Mutations in a minibinder against bacterial 3-hydroxylacyl-ACP dehydratase

A β-strand at a protein's surface poses two chemical problems for a binder: its backbone needs hydrogen-bond partners in the proper register, and its side chains need neighbors of suitable shape and polarity. The site on bacterial 3-hydroxylacyl-ACP dehydratase considered here combines such a strand with a nearby helix and loops. All structures and binding effects described here come from computation, not experiment.

Target sequence: MPSQVLSLKRPVAELIPHRGSMHLVDNILWFETDRIRGEVSAIIREGGPYFGRLGFESHWLIELSAQASAAIYRMARHSPGDAPSNGYLISVRQFEMPSAREIVPGDELIIAIEFEMESTPLGQSRCEVTLEGEIVGRGELTFLLEA

Starting binder sequence: MKEYLHIAIDGLRILLQKTIEKDENGNEITIIDIKLVPKSKSVNLDNLEDIDEEIEKNKDDFETEELIKIIKKKSKKFIKKKSFIFLYILLFNI

Computed backbone of the complex, before any changes:
């Protein structure tokens, strides 16, 4: 199948099981099936779980990246008729978070996801989170994928 | 500077490493490495020098099968506790 870049107005809630205050990402902006890659948007909410006493806690970018990875993977690999399945984050590798940019309510994060190579039952995604074009987090996540 | 955290829960072990480095301008960059391993896996915690190197070793097919068994048995607990990563990161006191 040739690669397609699809612009999609689709809520991530339809693709992953996270609900309520743990539903942290909003929309798939585009995705490709051949290379399992795309971008996901997340609006930082007032009072969201990622805020502590000193403001946004950057390690939450790992969870945002995990949810974005799951959404892109499901869009690229789910076939009609397949049972819904879970992926479990089992490792985080070299997730870099520069300290220079403050993240505040109303900010829109763009989470770029590209899965390296599928080696079932493992999937590895490279993640890059930007705010207004500036990298605020990036790293590699490994998932244990249910068949 | 590197800081390590090891937590054992429900047949699993979570290895977490926080590294702080500086970029060209002296700004801090925080680097996080996390690995989930079966509790049955032998990990030399006294000589663990770099979790990133340990993550490269975790492509062992036996370890993957053991993780699958544990996760399938415990999936409801993991979901109720949100992500183990968030719980342990929030408890990370560095």
């Amino acid at each position: 199948m040739p690669s397609q870049v699809l612009s999609l107005k689709r809520p991530v809630a339809e693709l992953i099981p996270h609900r309520g205050s743990m539903h942290l990402v909003d929309n798939i902006l585009w995705f490709e099936t051949d290379r399992i890659r795309g971008e996901v948007s997340a609006i930082i909410r007032e009072g969201g779980p990622y805020f502590g006493r000193l403001g946004f806690e950057s390690h939450w970018l790992i969870e945002l990246s995990a949810q974005a990875s799951a959404a892109i993977y499901r869009m690229a690999r789910h076939s009609p008729g397949d049972a819904p399945s879970n992926g479990y984050l089992i490792s985080v590798r070299q997730f870099e978070m520069p300290s220079a940019r403050e993240i505040v309510p109303g900010d829109e994060l763009i989470i770029a996801i590209e899965f390296e190579m599928e080696s079932t039952p493992l999937g590895q995604s490279r993640c890059e989170v930007t705010l207004e074009g500036e990298i605020v987090g990036r790293g590699e996540l490994t998932f244990l994928l249910e068949a | 500077m590197k800081e390590y955290l090891h937590i054992a829960i429900d047949g699993l072990r979570i290895l977490l490493q926080k590294t702080i480095e500086k970029d060209e301008n002296g700004n801090e960059i925080t680097i996080i490495d996390i690995k989930l391993v079966p509790k049955s896996k032998s990990v030399n915690l006294d000589n663990l020098e770099d979790i990133d190197e340990e993550i490269e070793k975790n492509k062992d097919d036996f370890e993957t099968e053991e993780l699958i068994k544990i996760i399938k048995k415990k999936s409801k607990k993991f979901i109720k506790k949100k992500s183990f990563i968030f719980l342990y990161i929030l408890l990370f006191n560095i």

The 94-residue binder pairs its third strand with the target between I90 and S99. Its first helix meets target R93, its second covers target Y88, P121 and L144, and its third reaches target M22 and W60. Every mutation is in the binder, and each mutant is built on and compared with the running best, initially the starting design.

L36→V strengthens predicted binding and is carried forward. Both leucine and valine at this strand position pair with the backbone of target I90 and rest against that residue, although the pose shifts. Valine's preference for β-strands may help, but the contacts do not explain the gain.

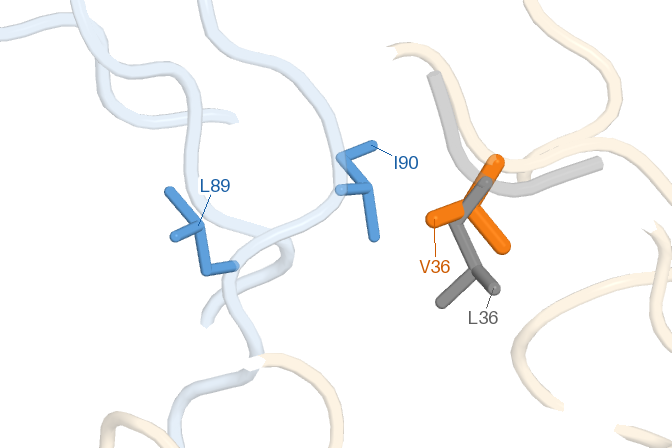
L36→V beside target L89 and I90, with the old side chain gray, the new one orange and target residues blue. The close-ups each come from a single predicted structure, whose polar contacts are dashed; the description keeps to bonds found in a majority of the models.

S83→I, in the third helix, leaves predicted binding about the same and is not kept. Serine grazes target H18, whereas the nonpolar isoleucine grazes target Y88 and L89 in a shifted pose. Binder F84 gains contact with target H18 while binder Y88 loses target L89, perhaps an even trade.

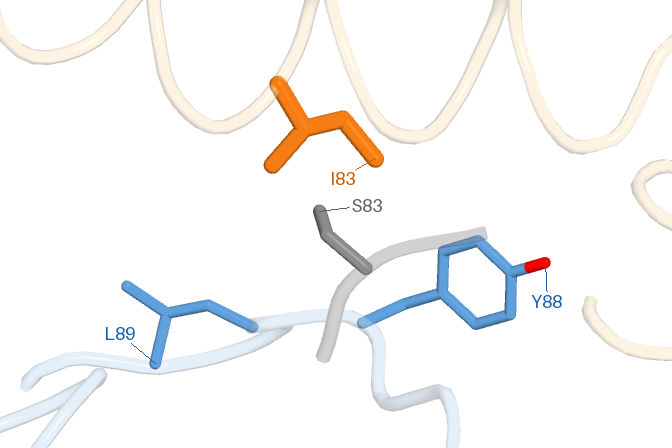
S83→I near target Y88 and L89, with the old binder superimposed on the new pose.

Together, I32→L and N58→G make no appreciable difference to predicted binding, so the running best stands. Leucine keeps the strand's packing against target I62 and M97 and adds a backbone hydrogen bond to target Q94. Loop position 58, previously without a steady partner, now brushes target R93, which loses its salt bridge to binder E56.

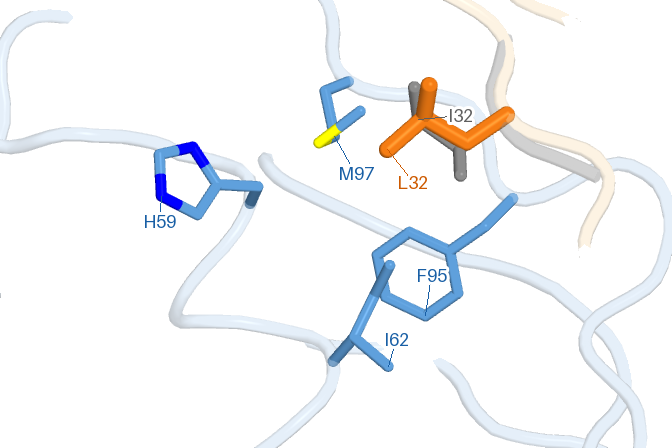
I32→L among target H59, I62, F95 and M97.

The mutant combining I32→L, D33→N, I34→V and S83→I has stronger predicted binding and becomes the running best. Leucine again adds the backbone bond to target Q94, this time leaving target I62. Neutral asparagine retains aspartate's hydrogen bonds to target Q94 and also packs against it. Valine preserves the pairing with target V92, and position 83 stays at the fringe. No single mutation can be credited, though the two that are new here both lie in the pairing strand.

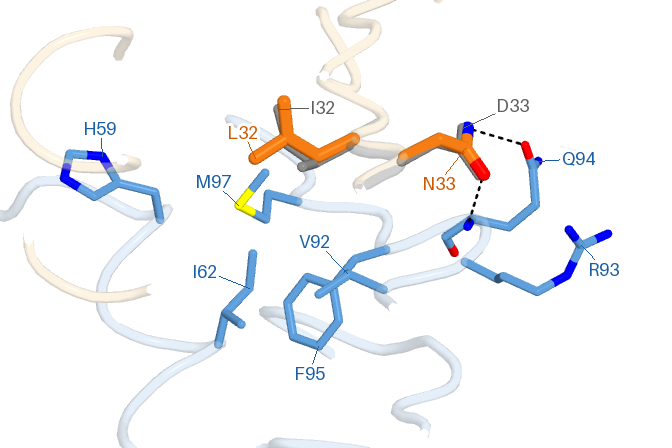
I32→L and D33→N with target residues including I62, Q94, F95 and M97.

With L32→V and E56→R, predicted binding is stronger, and both are carried forward. The smaller valine keeps leucine's backbone bonds to target Q94 and F95 and its contact with target M97. Position 56, in the first helix, only skims target R93 with either charge. As the pose shifts, binder V34 and N58 gain hydrogen bonds to target S91 and R93, respectively, and binder I71 reaches target L144, so the benefit may lie in how the whole binder sits.

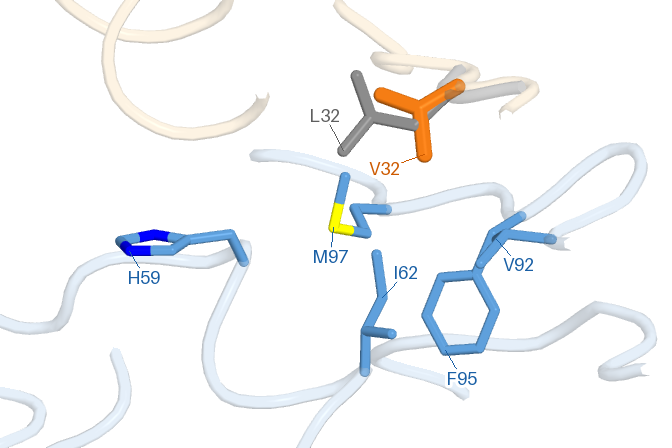
L32→V among target H59, I62, V92, F95 and M97.

L91→K with F92→I weakens predicted binding, and the mutant is set aside. In the third helix, leucine lies against target H59 and phenylalanine against target E57 and H59. Lysine makes only glancing contact, isoleucine finds no lasting partner, and the pose moves. This patch appears to favor bulky nonpolar cover.

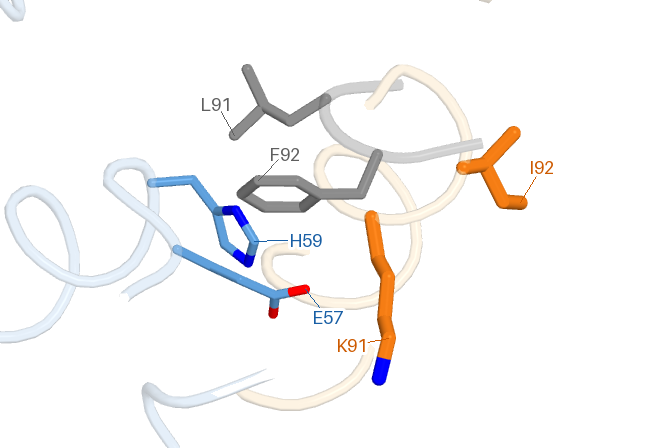
L91→K and F92→I near target E57 and H59, with the old binder superimposed on the new pose.

Predicted binding is weaker with R56→M, so arginine stays. Where arginine hardly reaches target R93, methionine makes a backbone hydrogen bond to it and leans on target Q94. Elsewhere, however, binder N58 and K74 lose hydrogen bonds to target R93 and Y88, and binder K80 loses packing against target E63. These indirect losses may outweigh the local gain.

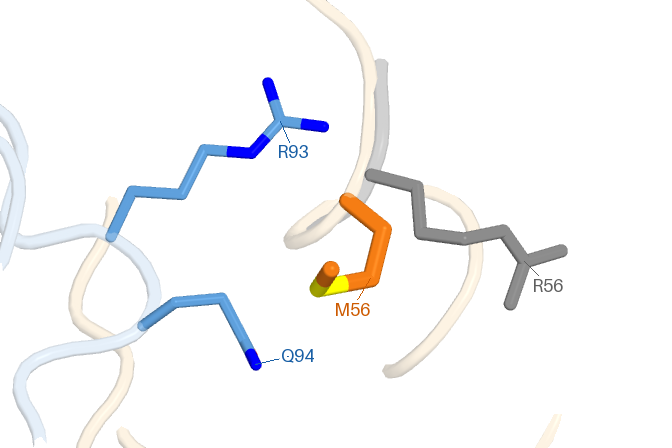
R56→M beside target R93 and Q94.

L67→I, in the second helix, gives weaker predicted binding and is dropped. A faint contact with target I90 becomes an equally faint one with target L144. Branching at the β-carbon suits helices poorly and may disturb this one, which would fit the loss of the binder N58 and K74 hydrogen bonds.

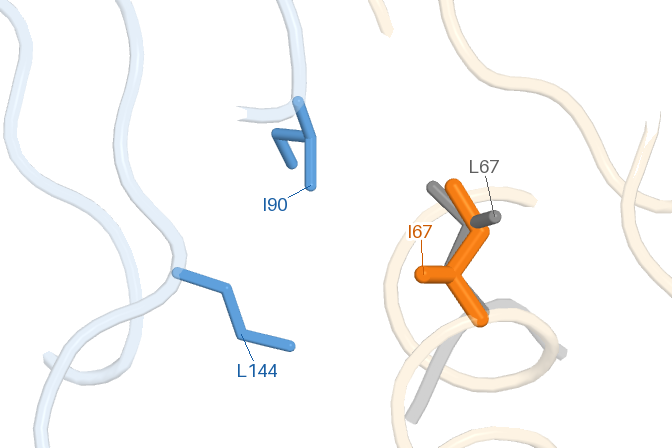
L67→I near target I90 and L144.

Pairing I29→F with F92→L weakens predicted binding, and neither is retained. On the strand, isoleucine fits against target E96 and P98, but the larger ring only brushes target M97, P98 and S99. Leucine at 92, like isoleucine before it, fails to hold target E57 and H59. Either loss could be responsible.

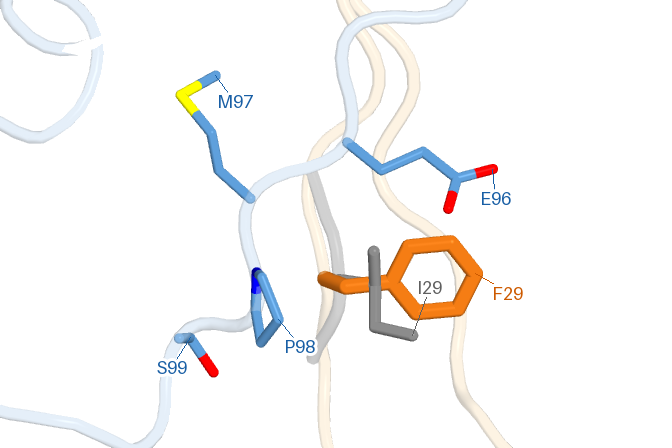
I29→F alongside target E96, M97, P98 and S99.

For the mutant carrying E28→K, I31→V, I83→V and L91→F, predicted binding is weaker, and the running best is unchanged. Positions 28, 31 and 91 keep their partners, but valine at 83 loses the packing that isoleucine now makes with target L89. Binder E21 also comes close to the like-charged target E96, and binder I71 and K74 each lose a contact. The cost cannot be assigned to one mutation.

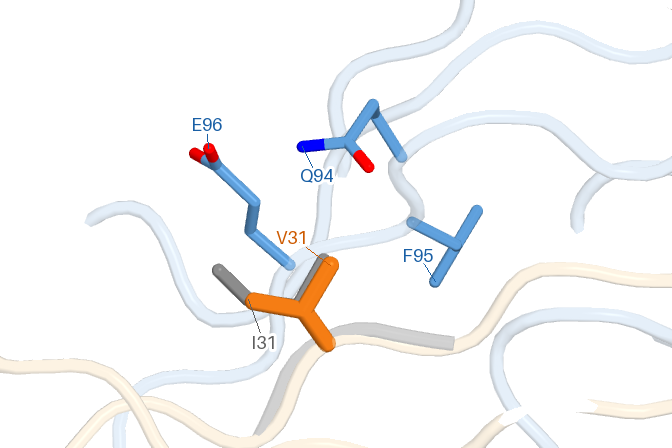
I31→V alongside target Q94, F95 and E96.

V32→I alone makes predicted binding weaker, so valine remains. The backbone bonds to target Q94 and F95 persist, but the side chain rests on target I62 instead of M97. Because both residues are β-branched, the extra carbon probably fits less well in this pose.

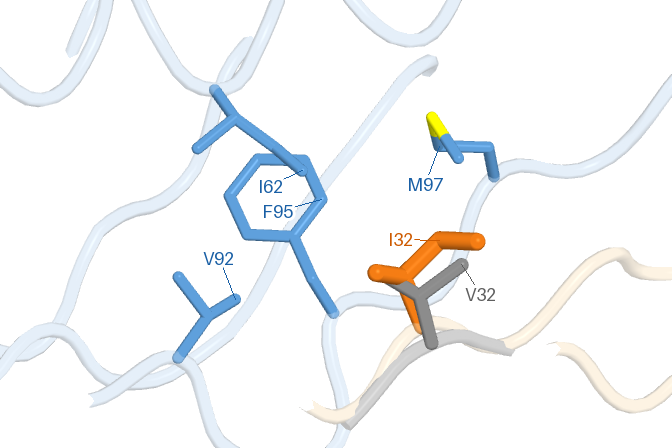
V32→I among target I62, V92, F95 and M97.

I55→W and I71→M together yield weaker predicted binding and are discarded. In the first helix, tryptophan turns a marginal contact with target R93 into a backbone hydrogen bond. In the second, methionine stays on target Y88 and adds a backbone bond to it, but exchanges target L144 for I90. Uncovering target L144 or accommodating the large indole may be costly; the contacts do not settle it.

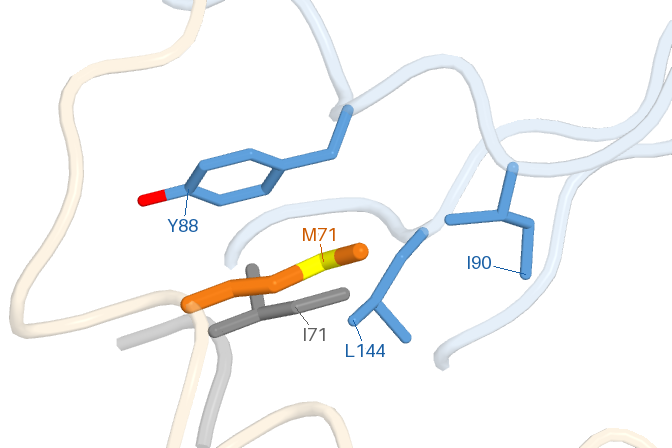
I71→M near target Y88, I90 and L144.

When V32→L accompanies K80→L, predicted binding weakens, and the mutant is not kept. Position 32 retains its contacts. In the third helix, lysine's salt bridge to target E63 and hydrogen bond to target H18 give way to leucine packing against target L89. Losing these polar interactions is a plausible cause, though the larger residue at 32 may contribute.

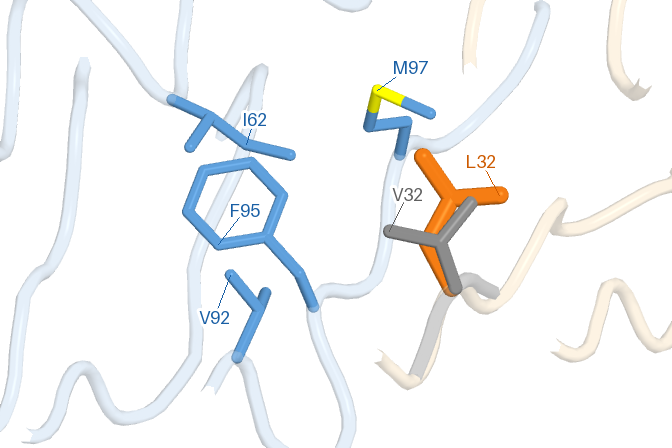
V32→L among target I62, V92, F95 and M97.

I31→A with L87→Y makes predicted binding far weaker, and both are dropped. Isoleucine spans target Q94 and E96, which alanine's methyl group scarcely reaches. In the third helix, tyrosine loses leucine's light contact with target I62. The pose shifts and binder N33 loses a hydrogen bond to target Q94. Bulk at 31 may brace the paired strands, but its effect is not isolated.

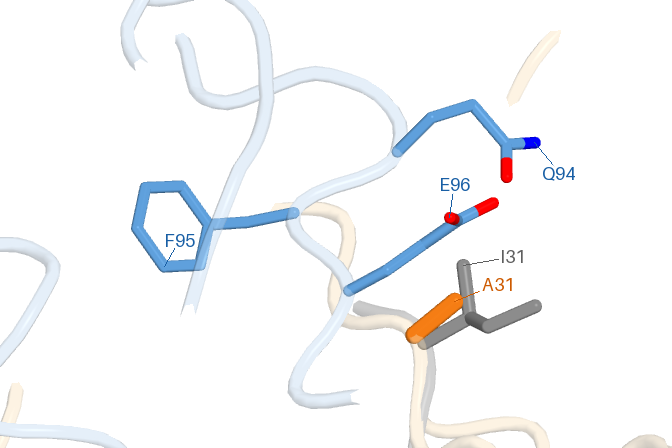
I31→A alongside target Q94, F95 and E96.

After N58→E, predicted binding is essentially unchanged, and asparagine is kept. Its hydrogen bond to target R93 gives way to a passing contact, with no salt bridge despite the opposite charges. This suggests that losing that bond is not enough to explain the earlier declines.

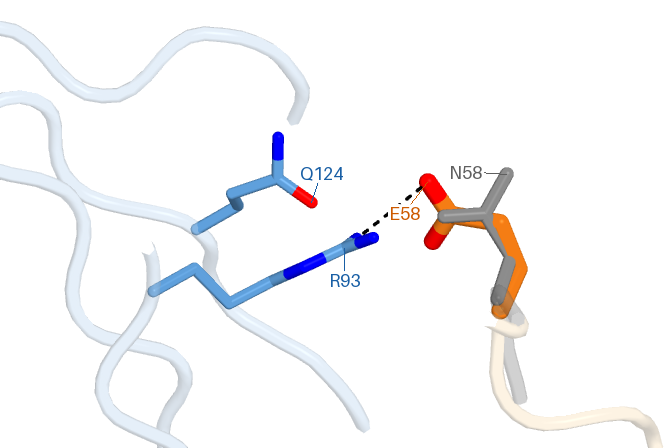
N58→E near target R93 and Q124.

The best design overall differs from the start by I32→V, D33→N, I34→V, L36→V, E56→R and S83→I, and its predicted binding is far stronger, with a confidently modelled interface.

Final binder sequence: MKEYLHIAIDGLRILLQKTIEKDENGNEITIVNVKVVPKSKSVNLDNLEDIDEEIRKNKDDFETEELIKIIKKKSKKFIKKKIFIFLYILLFNI

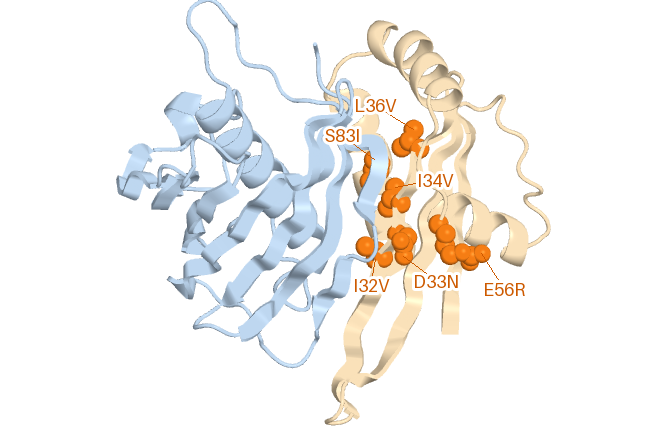
The final complex, with the target pale blue, the binder pale orange and side chains that differ from the start as orange spheres.

The predictions favor a binder strand, here positions 28 to 36, that pairs along target I90 to S99 with compact side chains. Valine is directly supported at binder positions 32 and 36, while binder N33 and V34 are supported only as part of a group. Isoleucine at 29 and 31 supplies packing across target Q94, E96 and P98. Around the strand, the favored design places aliphatic residues at 68, 71 and 83 against target Y88, L89, P121 and L144, lysines at 76 and 80 opposite target E146 and E63, and large nonpolar or aromatic residues at 84, 88, 91 and 92 around target H59.

The predictions disfavor enlarging valine at 32, isoleucine at helical position 67, and methionine in place of arginine at 56. With less certainty, because these mutations are tested in combination, they also argue against a ring at 29, removing the charge at 80 or the ring at 92, and above all alanine at 31 together with tyrosine at 87.